Scientist: The target is the toxin component of a Fic family toxin-antitoxin system from Streptomyces.

Target sequence: MDLHIDEAWILQVAELAGASDPAVDDYSVPIAACARHRGELLGERVCDGPYARAAALVHTLGRCRWLERSNLAVAAATGVMYLEASGISVKPTHDDAAALRDLLLDSTCTAAKIRELLRTWPTTT

Starting nanobody, numbered sequentially along the chain: QVQLVESGGGLVQAEGSLRLSCLVSGDVFSRALLGWYRQAPGKQREFVARIIIFDIIQYADSVRGRFTISKDNSKKTLYLQMGSLQPEDTAVYYCRLLLYRTYWGQGTQVTVSS

The two are predicted to dock like this:
């Protein structure tokens, strides 16, 4: 199912996941995240599937500083919440969250790398 | 369809205790972020307590040490144990659930008399 979220949803996640209710420094970033999340090119979806859509949100929100604090935590929370709302149950450990933080801080970070990392979260083989 | 039903409010004297419950319909309880908010007459709704990702619990400074949030996944119920109640705690208390969107309950009145 194609779950579509909006800027209000992102701001609600930031309120719930951010330390001490961080102020928004740049409202354009959640707008851009939603545009990317829903994006089409030549009539085709750019982000196909729930992991690609979650990764696009996480990439935009985690790589653009838009909150006074907690940007990486909010980006991670957005990814978790999007997957859960899409029907994908995930219970990432603190190590999983640290891996995402490290990827987001890495100069080679891409949405594709985030997507592949998120795909490892539902399984504990 | 997601619905939230609060209960357990009422009139209590200062220093008293109440336990609020929020029953969640639908198969969404274990996946959502959950919290309690309150609104006193003429004031904006304010955060009280919440359970967020990784089951981290957060409290507003005004209630820390007096209120305890908990949940029971098998009963699909969120709880707020309120102790050492003061007249300033008088408000309508709302349960909040965030998953596809924010859902609110209808609220339950808590009145603390001096």
């Amino acid at each position: 199912m194609d779950l579509h979220i909006d800027e209000a949803w992102i701001l609600q996640v930031a309120e719930l996941a951010g330390a001490s209710d961080p102020a928004v420094d740049d409202y354009s970033v959640p707008i851009a995240a939603c545009a990317r999340h829903r994006g089409e090119l030549l009539g085709e979806r750019v982000c196909d599937g729930p992991y690609a859509r979650a990764a696009a949100l996480v990439h935009t929100l985690g790589r653009c500083r838009w909150l006074e604090r907690s940007n990486l935590a909010v980006a991670a929370a957005t990814g978790v919440m999007y997957l859960e709302a899409s029907g994908i149950s995930v219970k990432p450990t603190h190590d999983d969250a640290a891996a995402l933080r490290d990827l987001l801080l890495d100069s080679t970070c891409t949405a594709a790398k985030i997507r592949e990392l998120l795909r490892t979260w539902p399984t504990t083989t | 369809q997601v619905q939230l039903v609060e209960s357990g409010g009422g009139l209590v004297q200062a220093e008293g205790s109440l336990r609020l419950s929020c029953l969640v319909s639908g198969d969404v309880f274990s996946r959502a972020l959950l919290g309690w908010y309150r609104q006193a007459p003429g004031k904006q709704r304010e955060f009280v307590a919440r359970i967020i990702i990784f089951d981290i619990i957060q409290y507003a400074d005004s209630v820390r040490g007096r209120f305890t949030i908990s949940k029971d996944n098998s009963k699909k119920t969120l709880y707020l144990q309120m102790g050492s109640l003061q007249p300033e705690d008088t408000a309508v208390y709302y349960c909040r659930l965030l998953l596809y969107r924010t859902y609110w309950g209808q609220g339950t009145q808590v009145t603390v008399s001096s």

Colleague: All structures and binding effects here are computational predictions, with no experimental measurement behind them.

Scientist: What happens with glutamate in place of Tyr100, in the binder's CDR3?

Colleague: Predicted affinity increases, and this becomes the running best. Tyr100 rests against the target's Ala85, whereas glutamate lies against Leu3 in a target loop. No salt bridge appears, so the contacts don't explain the gain.

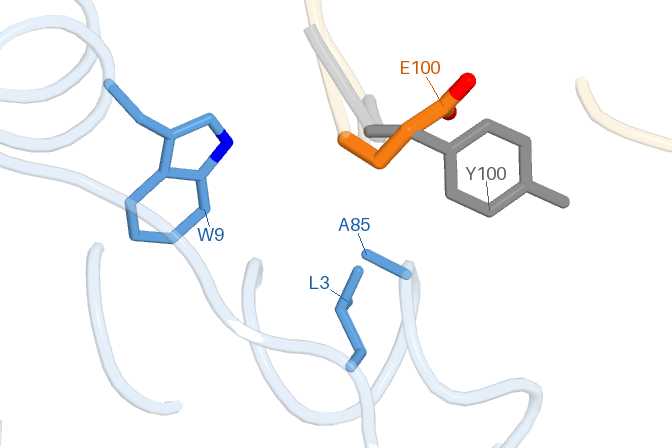
Glutamate in place of Tyr100 near target Leu3, Trp9 and Ala85, with the old side chain gray, the new one orange and target residues blue. Each close-up shows one of several predicted models, with close polar atoms joined by dashes; only those that persist from model to model count as bonds in the text.

Scientist: With Glu100 kept, how about glutamine in place of Arg50 in CDR2, along with methionine in place of Arg96 and proline in place of that glutamate in CDR3?

Colleague: The modelled interface deteriorates sharply, and the binder has no reliable placement. Arg50 had hydrogen-bonded to the target backbone at Glu15 and Leu16, Arg96 had a salt bridge to Glu15, and Glu100 touched Leu3. Removing positive charge near Glu15 may matter, but this step can't separate the substitutions.

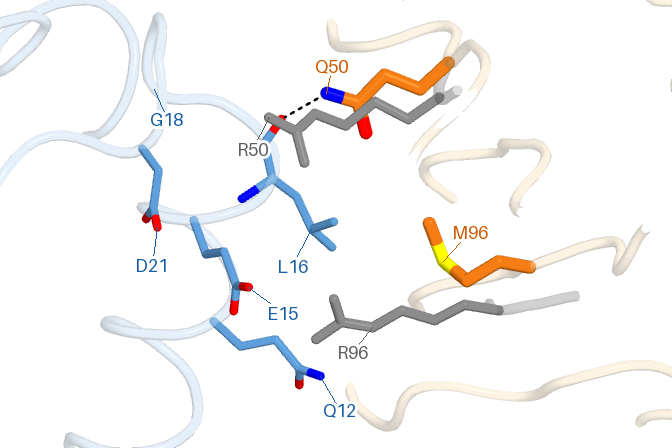
Glutamine in place of Arg50 and methionine in place of Arg96, with target Gln12, Glu15, Leu16 and Asp21.

Scientist: What about tyrosine in place of Leu33 in CDR1, with methionine in place of Leu98 and proline in place of Thr102 in CDR3?

Colleague: The set is predicted to be tolerated, and the running best stays. Tyr33 keeps the target's Met81 but loses Leu16. Met98 gives up target Val13 and reaches Trp9 and Met81, while Pro102 touches Gln12 without threonine's hydrogen bond. Elsewhere, binder Arg50 gains a salt bridge to Glu15. Gains and losses may cancel.

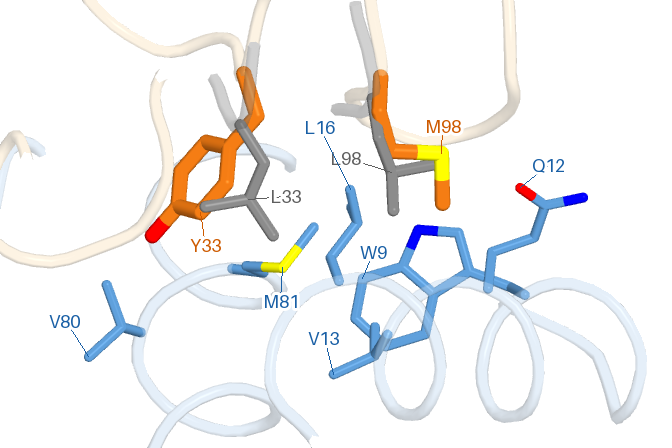
Methionine in place of Leu98 and tyrosine in place of Leu33, with target Trp9, Val13, Leu16 and Met81.

Scientist: And serine in place of the binder's Arg96, by itself?

Colleague: Predicted affinity decreases greatly. Arginine pairs with the target's Glu15 and lays its long side chain against Leu16, both on one helix. Serine is short and uncharged, so it probably can do neither, and the complex becomes uncertain.

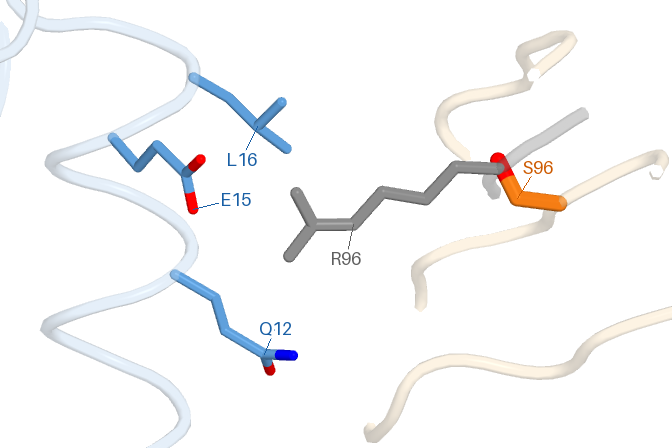
Serine in place of Arg96, with target Gln12, Glu15 and Leu16.

Scientist: How does leucine in place of Phe54 fare, in CDR2?

Colleague: It is about level by the score and isn't kept. Phenylalanine touches the target's Pro92 and Ala97, while leucine touches Pro92, Thr93 and His94. This junction of loop and helix seems to accept either hydrophobic side chain.

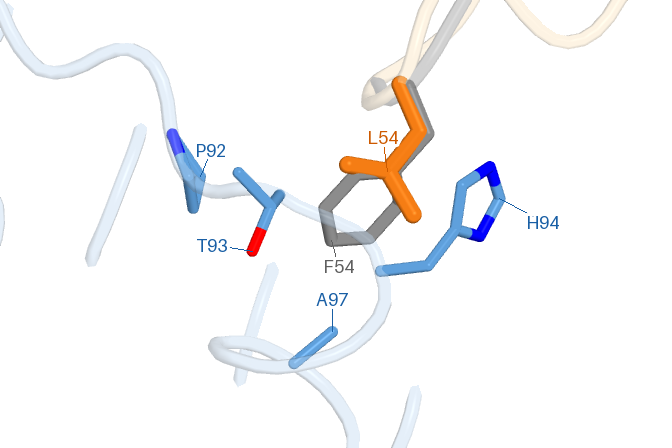
Leucine in place of Phe54, with target Pro92, Thr93, His94 and Ala97.

Scientist: What does alanine in place of Leu98 do in CDR3?

Colleague: It is predicted to be severely damaging. Leucine covers Gln12, Val13 and Leu16 on the target helix, and with alanine no dependable binding arrangement emerges. A methyl group is probably too small to bury that largely hydrophobic patch.

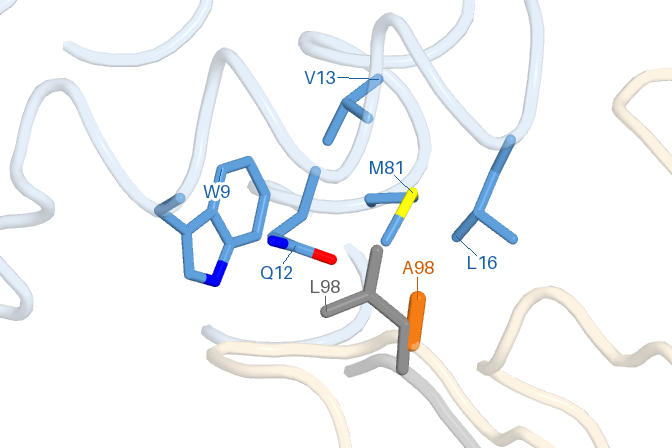
Alanine in place of Leu98, with target Gln12, Val13 and Leu16.

Scientist: And tyrosine in place of Leu98?

Colleague: The modelled interface deteriorates markedly. The binder's position is uncertain, so there are no new contacts to read. One possibility is that tyrosine's hydroxyl, which is costly to bury without a partner, suits the surface around target Val13 and Leu16 poorly.

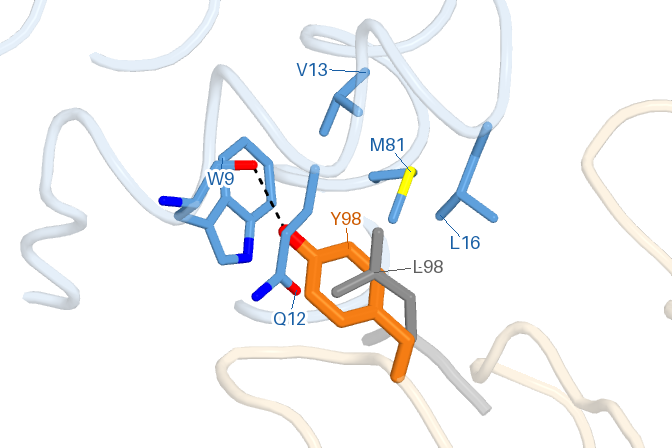
Tyrosine in place of Leu98, with target Trp9, Val13, Leu16 and Met81.

Scientist: What about lysine in place of Arg101, also in CDR3?

Colleague: Predicted affinity is essentially unchanged, so arginine stays. Both side chains only graze the target's Trp9 and Gln12. Exchanging one positive residue for another at the margin presumably disturbs little.

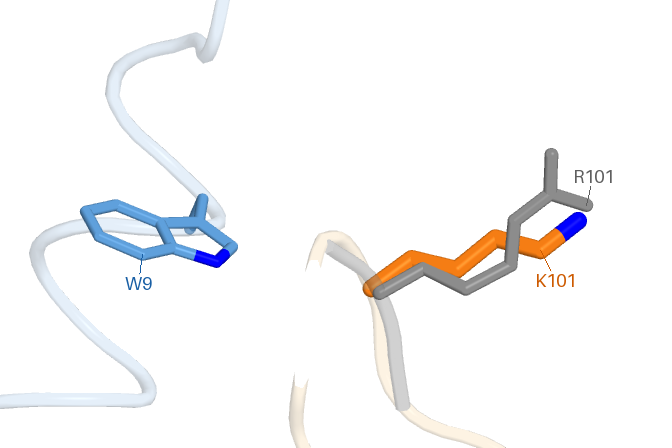
Lysine in place of Arg101, beside target Trp9.

Scientist: Suppose we take glutamate in place of Arg31 and phenylalanine in place of Leu33 in CDR1, plus valine in place of Leu98?

Colleague: That design is far inferior by the score, with no trustworthy placement. Arg31 had touched the target's Glu84 and hydrogen-bonded to its backbone, Leu33 had spanned Leu16 and Met81, and Leu98 had covered the Val13 patch. Glutamate might repel Glu84 and valine might fall short, but neither is tested alone.

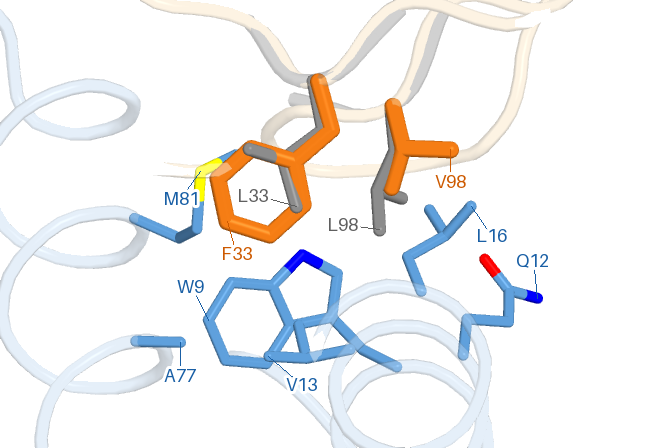
Valine in place of Leu98 and phenylalanine in place of Leu33, laid onto the earlier design's pose, with target Val13, Leu16 and Met81.

Scientist: What happens with lysine in place of the binder's Glu100?

Colleague: Predicted affinity decreases steeply, and the binder no longer settles convincingly on the target. Glutamate also outperforms tyrosine here, which suggests a preference for negative charge. Its contact with the target's uncharged Leu3 doesn't reveal why.

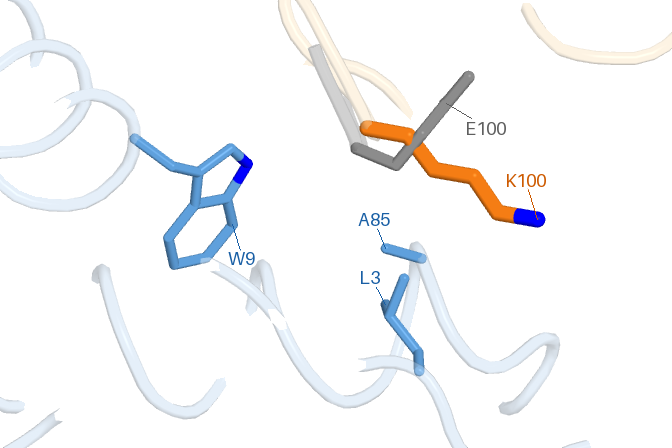
Lysine in place of Glu100, with target Leu3, Trp9 and Ala85.

Scientist: How about asparagine in place of Arg31, tyrosine in place of Leu99 and tyrosine in place of Glu100?

Colleague: Together they are predicted to be highly damaging, and the new contacts are uncertain. In the running best, Arg31 meets the target's Glu84, while Leu99 in CDR3 lies against Glu84 and Ala85 and hydrogen-bonds through its backbone to Trp9. A bulkier ring could disturb that fit. The step also undoes the helpful Glu100, so the loss may be shared.

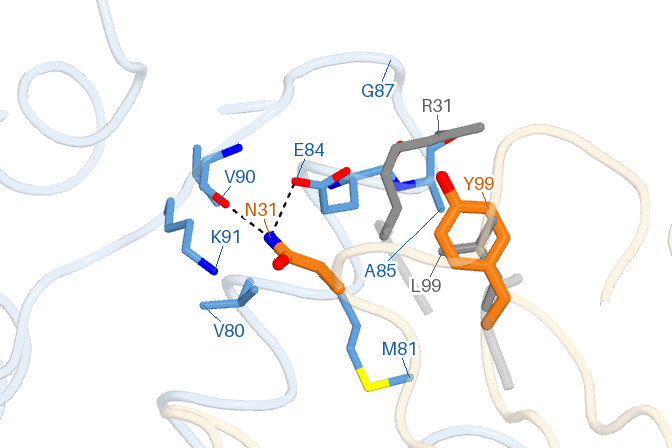
Tyrosine in place of Leu99 and asparagine in place of Arg31, with target Met81, Glu84 and Ala85.

Scientist: And phenylalanine in place of Ile52, in CDR2?

Colleague: It is inferior by the score. Isoleucine sits against the target's helical Ala17, and the variant can't be placed with confidence. A flat ring may fit this spot less well than a compact, branched side chain.

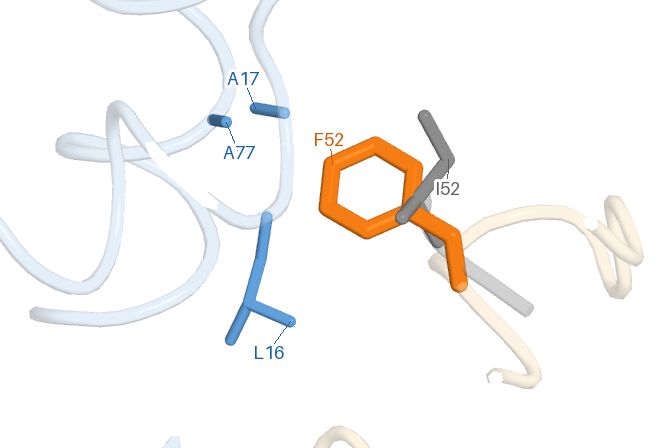
Phenylalanine in place of Ile52, with target Leu16, Ala17 and Ala77.

Scientist: What about phenylalanine in place of Leu98?

Colleague: Predicted affinity increases greatly, making this the running best. Phenylalanine keeps the target's Gln12, Val13 and Leu16 and extends to Trp9 and Met81. Binder Arg96 also gains a hydrogen bond to Gln12, and binder Phe54 a contact with His94. The ring probably fills the hydrophobic patch more completely. Tyrosine differs only by its hydroxyl, which points to that group as its likely problem.

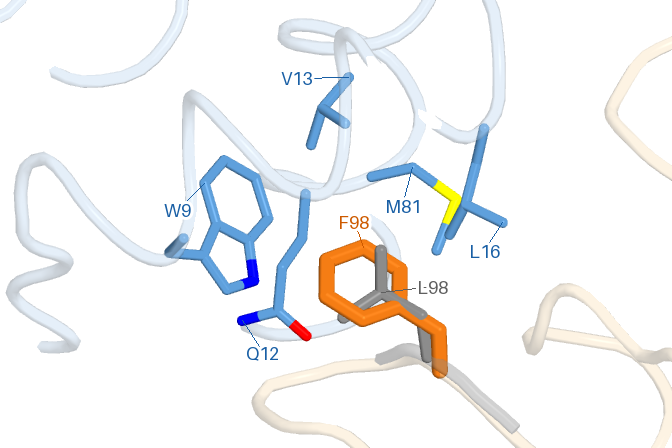
Phenylalanine in place of Leu98, with target Trp9, Gln12, Val13, Leu16 and Met81.

Scientist: Building on Phe98, how about tyrosine in place of Ser30 in CDR1, with leucine in place of Phe54 and asparagine in place of Gln58 in CDR2?

Colleague: The modelled interface improves, and all three are carried forward. Ser30 had no consistent partner, whereas Tyr30 makes a backbone hydrogen bond to Lys91 in a target loop. Leu54 keeps target Pro92, Thr93 and His94 but loses Ala97, and Asn58, like glutamine, only brushes Leu16. Binder Arg50 loses its hydrogen bond to the Glu15 backbone. Leu54 alone was neutral earlier, so Tyr30 is a plausible contributor, though nothing isolates it.

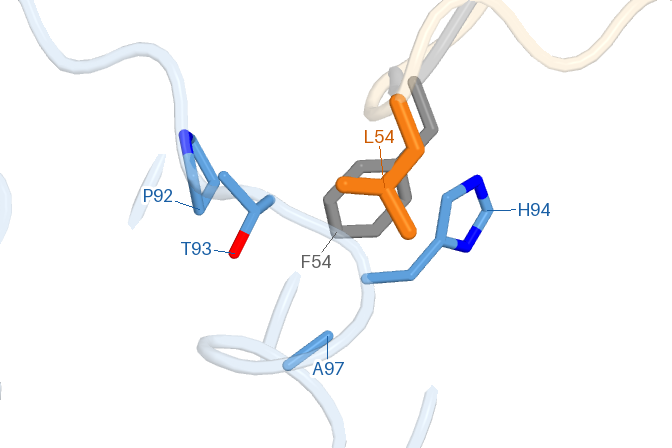
Leucine in place of Phe54, with target Pro92, Thr93, His94 and Ala97.

Scientist: From that design, what does histidine in place of Ile52 do?

Colleague: It is predicted to be strongly damaging. Isoleucine now only skims the target's Leu16 and Ala17, and histidine skims just Leu16, too small a difference to explain the result. With both rings faring worse, isoleucine may help to shape CDR2 itself.

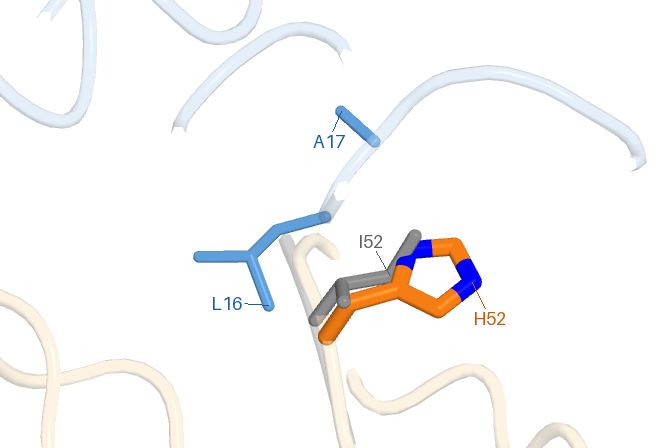
Histidine in place of Ile52, with target Leu16 and Ala17.

Scientist: And lysine in place of Arg31, glycine in place of Ala32 and serine in place of Glu100?

Colleague: The modelled interface deteriorates substantially. Lys31 still touches the target's Glu84 but lacks arginine's hydrogen bond to its backbone. Gly32, like alanine, hardly meets target Met81, and Ser100 loses what is now a faint contact with Leu3. The missing bond, a more flexible CDR1 or the lost negative charge could each contribute.

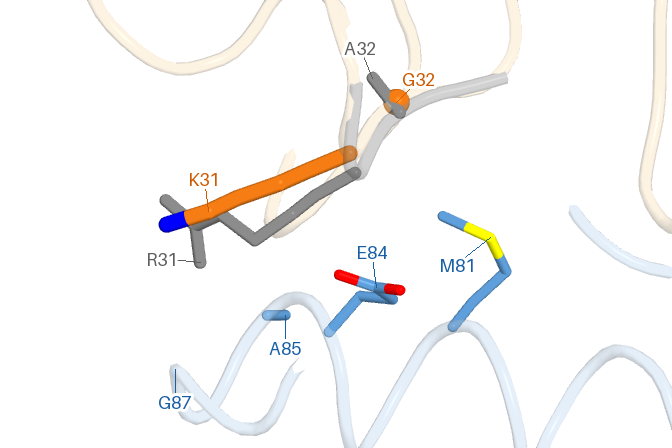
Lysine in place of Arg31 and glycine in place of Ala32, with target Met81, Glu84 and Ala85.

Scientist: What about tyrosine in place of Arg31, arginine in place of Leu54 and tryptophan in place of Phe98?

Colleague: Predicted affinity decreases heavily, and no reliable complex forms in the model. The step alters the residues facing the target's Glu84, its Pro92 loop and its Trp9 helix all at once. Tryptophan may be too large, or arginine too polar for leucine's site, but the effects can't be separated.

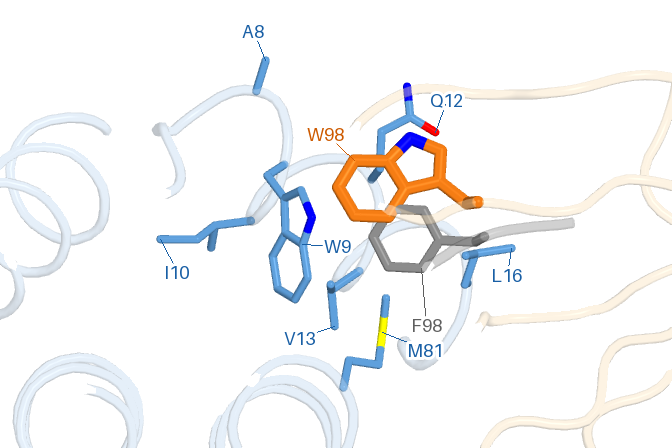
Tryptophan in place of Phe98, with target Trp9, Gln12, Val13, Leu16 and Met81.

Scientist: And arginine in place of Phe98?

Colleague: It is far inferior by the score, and the binder's placement is unresolved. Phenylalanine lies against the target's Trp9, Gln12, Val13 and Leu16. Putting a charge into that mostly nonpolar patch is probably costly, even with a long side chain.

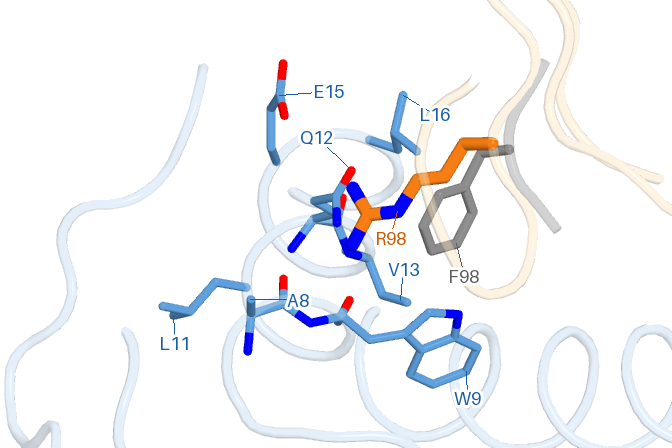
Arginine in place of Phe98, laid onto the earlier design's pose, with target Trp9, Gln12, Val13 and Leu16.

Scientist: Which design comes out best overall?

Colleague: The one carrying Tyr30, Leu54, Asn58, Phe98 and Glu100. It is far superior to the start by the score, and its interface is predicted with confidence.

Final sequence: QVQLVESGGGLVQAEGSLRLSCLVSGDVFYRALLGWYRQAPGKQREFVARIIILDIINYADSVRGRFTISKDNSKKTLYLQMGSLQPEDTAVYYCRLFLERTYWGQGTQVTVSS

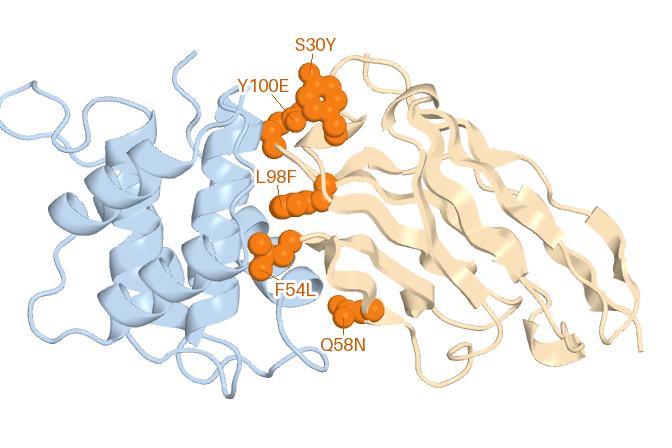
The whole final complex, with the target pale blue, the binder pale orange and the side chains that differ from the start as orange spheres.

Scientist: So what does this target want from a binder?

Colleague: The predictions favor a sizeable, nonpolar side chain at binder position 98, against the target's Trp9, Gln12, Val13 and Leu16, with phenylalanine the best tried. Beside it they favor Arg96, which forms a salt bridge with target Glu15. Binder Tyr37 in the framework also hydrogen-bonds to Glu15, and Thr102 to Gln12.

Around this center, hydrophobic binder residues cover the target: Leu33 on Leu16 and Met81, Ile53 on Ala77 and Val80, Leu99 on Glu84 and Ala85, and leucine or phenylalanine at 54 near Pro92. Binder Arg31 and Tyr30 add backbone hydrogen bonds at target Glu84 and Lys91. Every design that replaces Arg31 fares far worse, though always with other substitutions present.

The predictions also favor binder Glu100 and Ile52, despite their light contacts. They argue against alanine, tyrosine or arginine at 98, serine at 96, lysine at 100, and phenylalanine or histidine at 52.